Student: The target is a GNAT family N-acetyltransferase from Alicyclobacillus: MSAPVRRYTLADGRLVEIRPARRTPAERRRLWELLQRESPESLYLRFFRCVRAPDERLIDSLLPLPSHASLTLVCLQDGRMVGIGSYQAVDAQTVELAALVADAEQGRGIGSLLLSELMQSAAANGYRRAVVHVLWDNRRSLRLLTKHQFRRQSSAADLWAGEAVLTAPLQTEARGCTRPSGRREPQRPLTGRYAG

The starting nanobody is: QVQLVESGGGLVQAGGSLRLSCAASGRTFDIYAMGWFRQAPGKEREFVAAIRLRTGTAYYADSVKGRFTISRDNAKNTVYLQMNSLKPEDTAVYYCAAKTFGLLSLNEDAYDYWGQGTQVTVSS

The predicted pose of the binder on its target:
């Protein structure tokens, strides 16, 4: 049931690892360091509010206990956390997704990798639909989500609150017989913007 | 830092209705979502409903869909659970919960703050 450890080579030749988040002191420190490096704007886009300083409560919220209904993945580069993303079930068939990428690492496809891995894991766990909440002016995340087959499903109340809500089906089968190896190159980054 | 107080529990006959309230106080600006869980005697606590405070987007357990409605009044920092067509199986202690960060979730472990609970008893 756990997501595998995956390694990718980015377009610039750098190696990243995507794996399940751990609940160890070292992982908490990596996450704290990621949050400290993020701009106030990126934190606002991720959390829908001003985050003045990361604290234990924020760290705890980003490292929930893993389960069938919950998965958190981290992206590491040279032992540093450069991204974190999660899904959480909101009903028997639907998961909500969100991710955060280090500001300095935006534009390198890390967000797209996290999104793809989260969607694949949710599908493997029997979920059929993904939903993302995003501020309407988060143009980069909206473009990335659209390329991953997300379509707008925003209500009038969502729009009044300044949010776009997007959904996508989760598919349990890969397209055709495409081999998964050698095709890990990111298409579009989810660059420090919040997807949920 | 956030305190939650439930009210509105009580005894009601099957088929009846009850409305629970949960008032939040303290650092309420940080609350992302609020929800309701319930625990019947001898059972694990289970998800009932949750709502994103910013948008009012709500999610429900299958066992209560169509009968229960969660709503919020952000001016009062209060969420409500309107429970209609009550069944004896709905008998439980109902807990209000809140989370400040992260995603809305079915899992109780994702919630940071909890109320004391309010008893709902549905007689046949």
């Amino acid at each position: 049931m756990s997501a595998p450890v995956r390694r990718y080579t980015l377009a610039d030749g750098r190696l990243v690892e995507i794996r399940p988040a751990r609940r160890t002191p070292a992982e908490r420190r990596r996450l704290w360091e990621l949050l400290q490096r993020e701009s106030p704007e990126s934190l606002y886009l991720r959390f829908f509010r001003c985050v003045r300083a990361p604290d234990e409560r924020l760290i705890d919220s980003l490292l929930p206990l893993p389960s069938h209904a919950s998965l958190t993945l981290v992206c590491l580069q040279d032992g540093r956390m450069v991204g974190i993303g999660s899904y959480q079930a909101v009903d028997a068939q639907t998961v909500e997704l969100a991710a955060l990428v280090a500001d300095a690492e935006q534009g390198r496809g890390i967000g797209s990798l996290l999104l793809s891995e989260l969607m694949q894991s949710a599908a493997a766990n029997g979920y059929r639909r993904a939903v993302v909440h995003v501020l309407w002016d988060n143009r980069r995340s909206l473009r990335l989500l659209t390329k991953h087959q997300f379509r707008r499903q925003s209500s009038a109340a969502d729009l009044w609150a300044g949010e776009a809500v997007l959904t996508a089906p989760l598919q349990t089968e890969a397209r055709g017989c495409t081999r998964p190896s050698g095709r890990r190159e990111p298409q579009r980054p989810l660059t420090g913007r919040y997807a949920g | 830092q956030v305190q939650l107080v439930e009210s509105g529990g009580g005894l009601v006959q099957a088929g009846g209705s009850l409305r629970l309230s949960c008032a939040a106080s303290g650092r309420t600006f940080d609350i992302y979502a609020m929800g309701w869980f319930r625990q019947a005697p001898g059972k694990e606590r289970e998800f009932v409903a949750a709502i994103r405070l910013r948008t009012g987007t709500a999610y429900y357990a299958d066992s209560v869909k169509g009968r229960f409605t969660i709503s919020r009044d952000n001016a009062k920092n209060t969420v409500y659970l309107q429970m209609n067509s009550l069944k004896p199986e709905d008998t439980a202690v109902y807990y209000c919960a809140a989370k400040t960060f992260g995603l809305l979730s079915l899992n109780e472990d994702a919630y940071d703050y909890w109320g004391q609970g309010t008893q709902v008893t549905v007689s046949s």

Where do they meet?

Tutor: Numbering each chain sequentially, the binder's CDR3 lies against target F47, L58 and the strand around Q88. CDR2 faces target H133 and the acidic D158 and E163, while CDR1 meets target F48 and R49. All structures and binding effects here come from computation, not measurement.

Student: With that as our reference, would you expect R52S/Y59I/N107L to help it engage the target?

Tutor: No, it is predicted to hinder engagement greatly. Serine cannot reproduce binder R52's salt bridge with target E163, which may matter, but no reliable pose emerges to show what each mutation does.

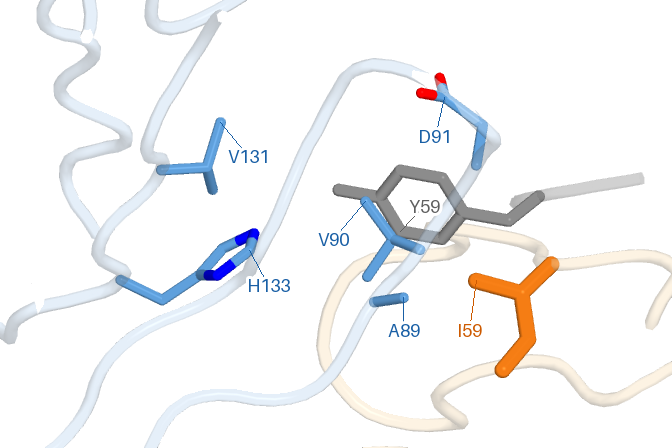
Y59I near target V90 and H133, with the old side chain gray, the new orange and target residues blue. These views use one predicted model apiece and draw its polar contacts as dashes; the text follows the consensus of the predictions, so the two can differ.

Student: Is the T57R/G102N/L103I design worse at binding than the reference?

Tutor: No, it is predicted to be better, and becomes the reference. Binder R57 forms a salt bridge with target D158, where threonine offers a hydrogen bond. In a shifted pose, N102 packs against target F47 and F48 and makes backbone hydrogen bonds absent with glycine. Position 103 moves from the target's strands to F47, S61 and L62. No single mutation can be credited.

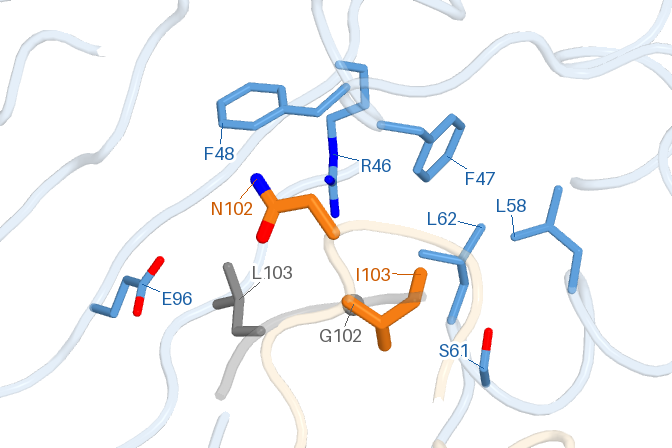
L103I and G102N among target R46, F47, F48, S61 and L62.

Student: Should I expect A58T/L106I to boost binding?

Tutor: Yes, a boost is predicted, making this the reference. The pose shifts again: whereas L106 rests on target Q88, I106 lies against A89 and V90, pairing its backbone with A89. Isoleucine's preference for extended backbones may help. Binder position 58 makes no lasting contact either way.

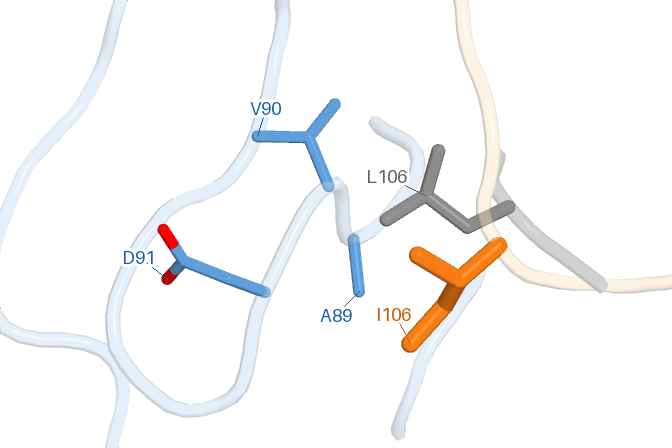
L106I beside target A89, V90 and D91, with the old binder laid onto the new pose.

Student: Would R52Y/T55S/N107I disrupt binding?

Tutor: Yes, modelled binding is severely disrupted. Y52 still touches target H133 but loses arginine's salt bridge, now with target E96. S55 loses contact with target E163, and I107 replaces a hydrogen bond to target Q88 with packing. Lost polar pairing plausibly contributes.

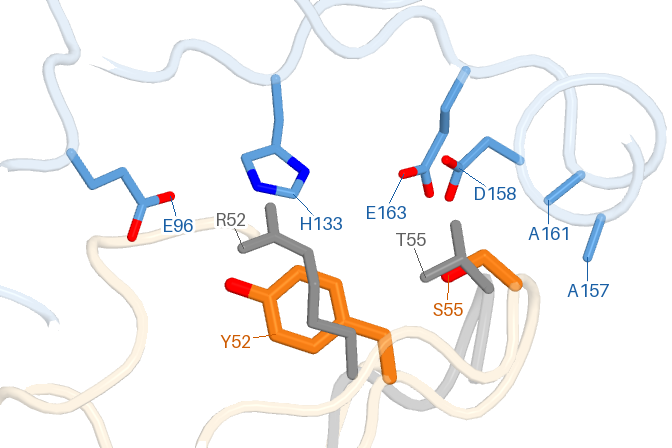
T55S and R52Y near target E96, H133, D158 and E163.

Student: With R52Y/R57T/I103L, does the binder become less sticky?

Tutor: Yes, less sticky in the prediction. Removing both arginines forfeits salt bridges to target E96 and D158, and Y52's hydrogen bond to E96 apparently cannot compensate. Position 103, back on the target's strands in the reference, moves to target F47.

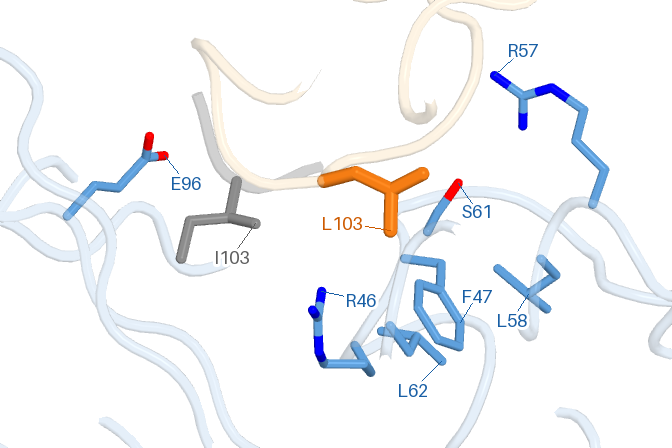
I103L amid target F47, L58, L62 and E96.

Student: Is Y32R/D109Y likely to harm binding?

Tutor: Yes, harm is expected. R32 adds a hydrogen bond to target F48's backbone, and Y109 gains packing against target D60 and L65. However, the pose shifts and binder R52 leaves target E96 for E163, so the rearrangement may outweigh the local gains.

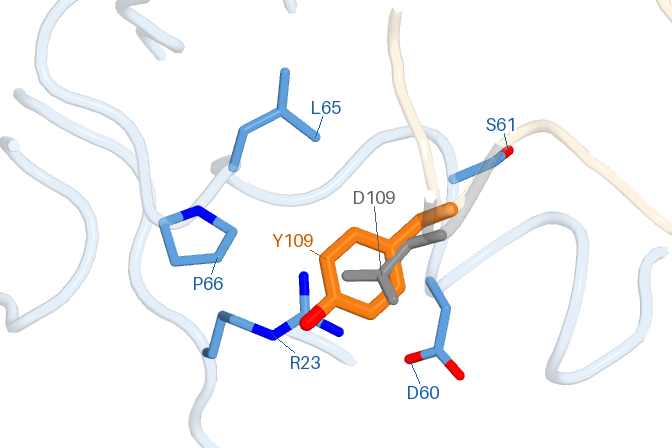
D109Y near target D60 and L65, with the old binder laid onto the new pose.

Student: Would N102Y/N107Y help engagement?

Tutor: No, it is predicted to hinder it. Y102 reaches target A98 but loses asparagine's contacts with F48 and the R46 backbone. Y107 trades a hydrogen bond to target Q88 for packing nearby. The rings may be too bulky here.

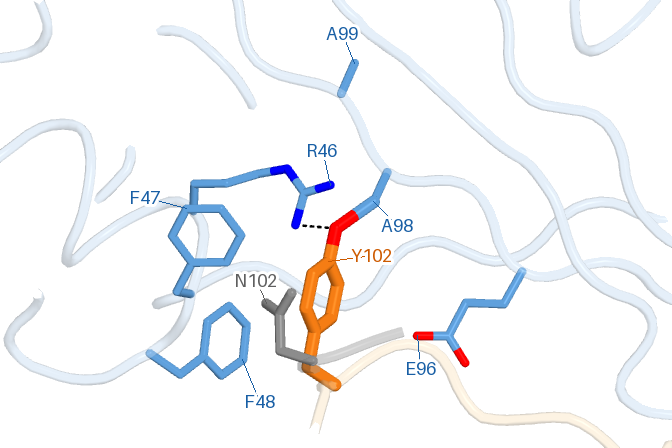
N102Y among target R46, F47, F48 and A98.

Student: Is Y32R/T100K worse than the reference?

Tutor: Yes, computed binding is worse. R32 stays against target F48, but where T100 only grazes target R49, K100 sits beside target R57. Repulsion between those positive charges is one possible cause.

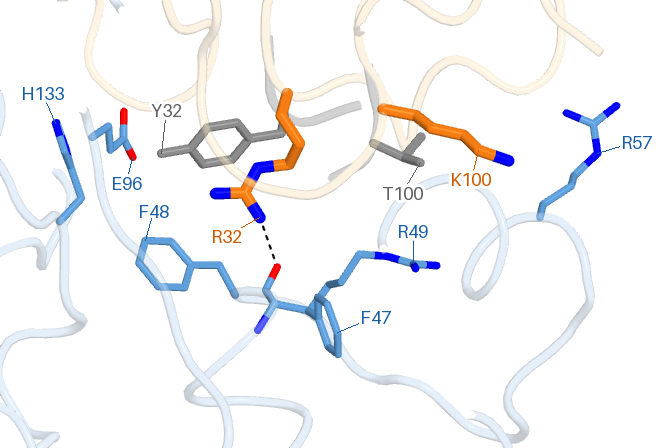
Y32R and T100K near target F48, R49 and R57.

Student: Should I expect a boost from A33G/A110I?

Tutor: Yes, a boost is predicted, and this becomes the reference. A110 hardly reaches target Q88, whereas the larger I110 packs against both P64 and Q88, probably filling a gap. Binder position 33 has no stable target contact, so any contribution from it is unexplained.

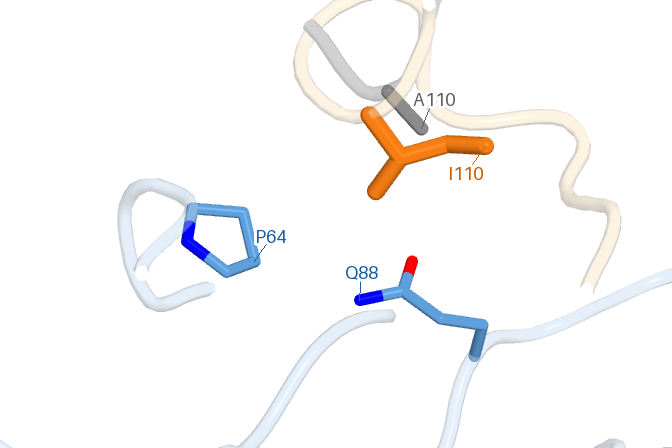
A110I beside target P64 and Q88.

Student: Would F101I/I103W disrupt binding?

Tutor: Yes, predicted binding weakens. F101's ring spans target R46, F47, L58, S61 and L62, while isoleucine keeps only F47 and S61. W103 touches more of the target's strands, but seemingly cannot make up for a poorly covered hydrophobic patch.

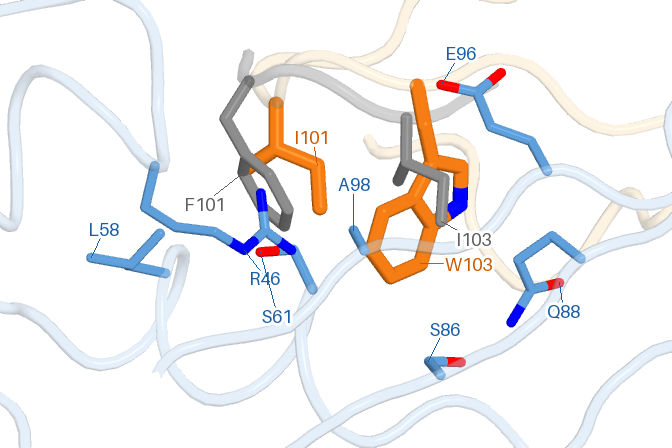
F101I and I103W with target R46, L58, S61, Q88 and E96.

Student: Does R52K/R54L/K99V make the binder less sticky?

Tutor: Yes, far less sticky as modelled. L54 loses arginine's salt bridge to target E163 and hydrogen bond to A161's backbone. K52 pairs with target E163 instead of E96, and V99 loses a glancing contact. One lysine probably cannot serve both acids as the arginines do.

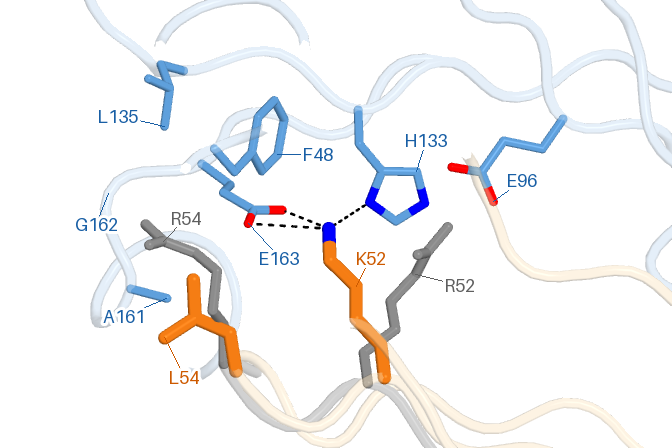
R54L and R52K near target E96, H133, A161 and E163.

Student: Is T55Y/N107T likely to be harmful?

Tutor: Yes, the predicted harm is large. T55 tucks against target D158 and E163, but Y55 lies on H133 and V165. The pose shifts and binder R57 loses target D158, suggesting the ring doesn't fit threonine's space. Position 107 makes little contact either way.

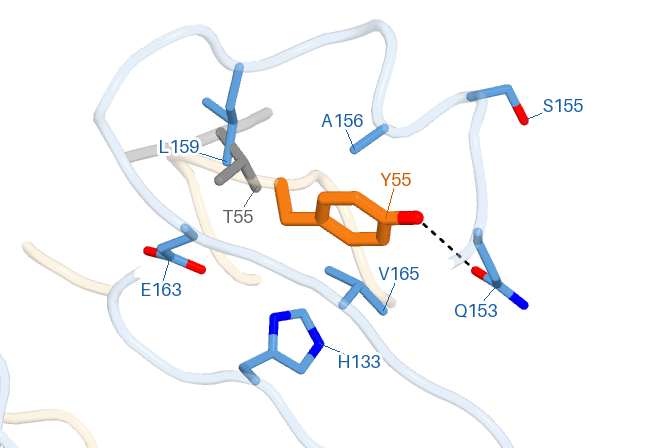
T55Y near target H133, E163 and V165.

Student: Would you expect Y59F/D109S/Y113E to help?

Tutor: No, predicted engagement is about the same, so the reference stays. F59 still covers target V90, suggesting the hydroxyl is dispensable. S109 loses target P64 and a hydrogen bond to L65, while E113 swaps a hydrogen bond with target R57 for a salt bridge. These effects may cancel.

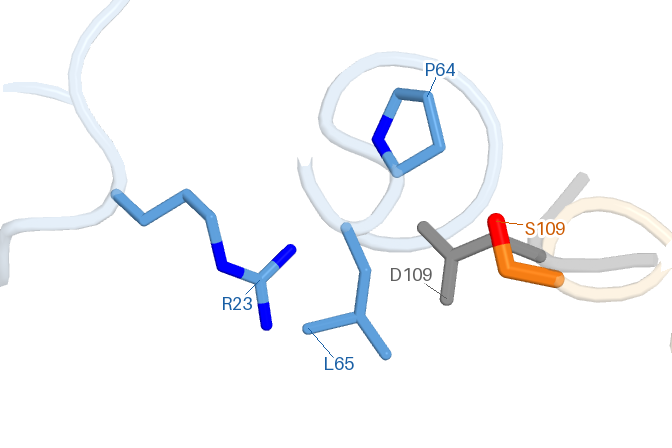
D109S beside target R23, P64 and L65.

Student: Is T55K/L104Y worse at binding?

Tutor: Yes, it is predicted to be far worse. Both mutations enlarge interface residues: T55 sits against target D158 and E163, and L104's backbone bonds to target E96. Crowding is possible, but without a dependable pose the cause is unclear.

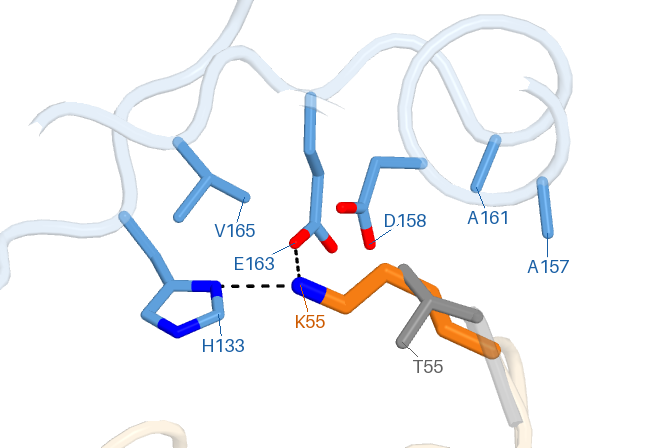
T55K near target D158, A161 and E163.

Student: Should T55W/N102M/I103H boost binding?

Tutor: No, expect a steep decline. This replaces the small T55, the polar N102 beside target R46 and F47, and I103 against target Q88 and E96. The design has no trustworthy placement, so its contacts can't explain the result.

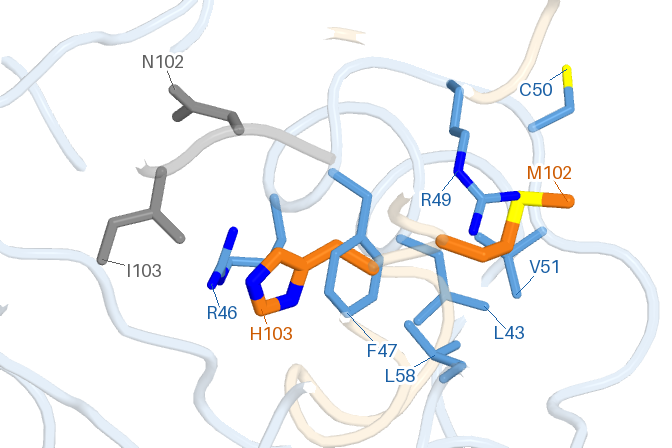
N102M and I103H near target R46, F47 and L58, with the variant laid onto the earlier design's pose.

Student: Would R57E/K99R disrupt binding?

Tutor: Yes, disruption is predicted. Binder E57 puts a negative charge beside target D158, replacing a salt bridge with likely repulsion. R99, like lysine, merely brushes target S61, so the charge reversal is the likelier cause.

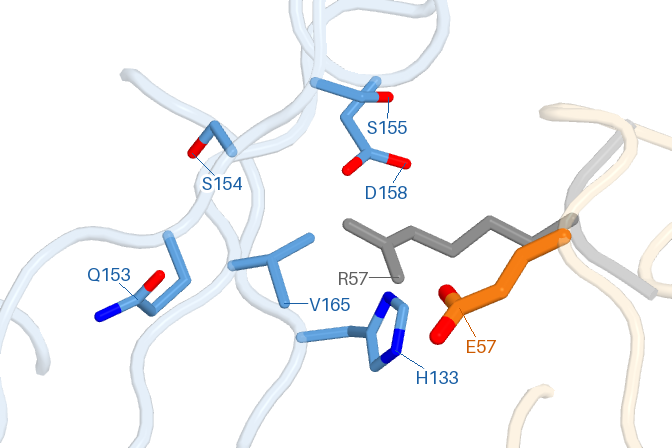
R57E near target H133, Q153 and D158.

Student: With Y32L/F101Y, does the binder become less sticky?

Tutor: No, it is modelled as about equally sticky, and the reference stays. L32 still meets target F48. Y101 preserves the ring's packing and adds hydrogen bonds to target S61, perhaps offset by those lost at binder N102.

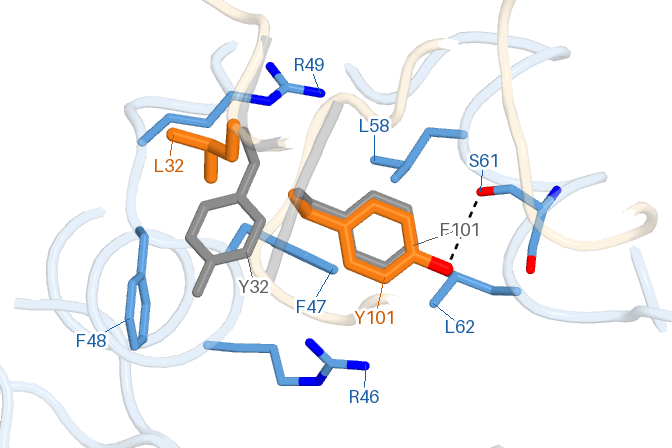
F101Y and Y32L among target F47, F48, L58 and S61.

Student: Which design comes out best?

Tutor: The one carrying A33G/T57R/A58T/G102N/L103I/L106I/A110I, with a confidently modelled interface and far better predicted binding than the start: QVQLVESGGGLVQAGGSLRLSCAASGRTFDIYGMGWFRQAPGKEREFVAAIRLRTGRTYYADSVKGRFTISRDNAKNTVYLQMNSLKPEDTAVYYCAAKTFNILSINEDIYDYWGQGTQVTVSS

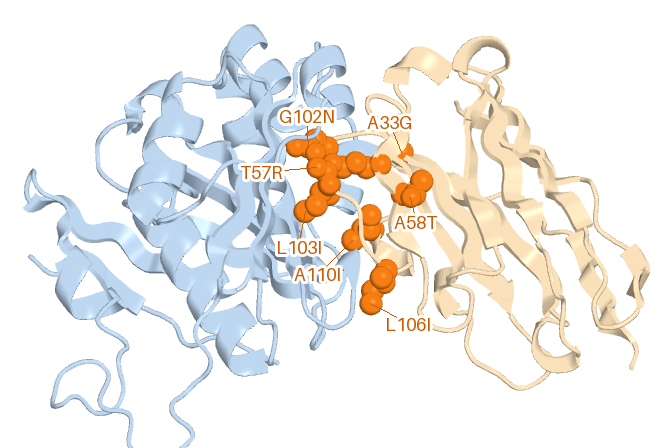
The final complex, target pale blue and binder pale orange, with side chains that differ from the start as orange spheres.

Student: What does this target want from a binder?

Tutor: The predictions favor arginines at binder positions 52, 54 and 57, facing target E96, E163 and D158 respectively, with threonine kept at binder position 55. In CDR3 they favor an aromatic ring at 101 over target F47, L58 and L62, asparagine at 102 along target R46 to F48, and isoleucines at 103, 106 and 110 around the target's Q88 to V90 strand. Since the mutations come in groups, these preferences are inferences. They suggest avoiding loss of the CDR2 arginines, bulky residues at 55 or 102, and like charges beside target D158 or R57.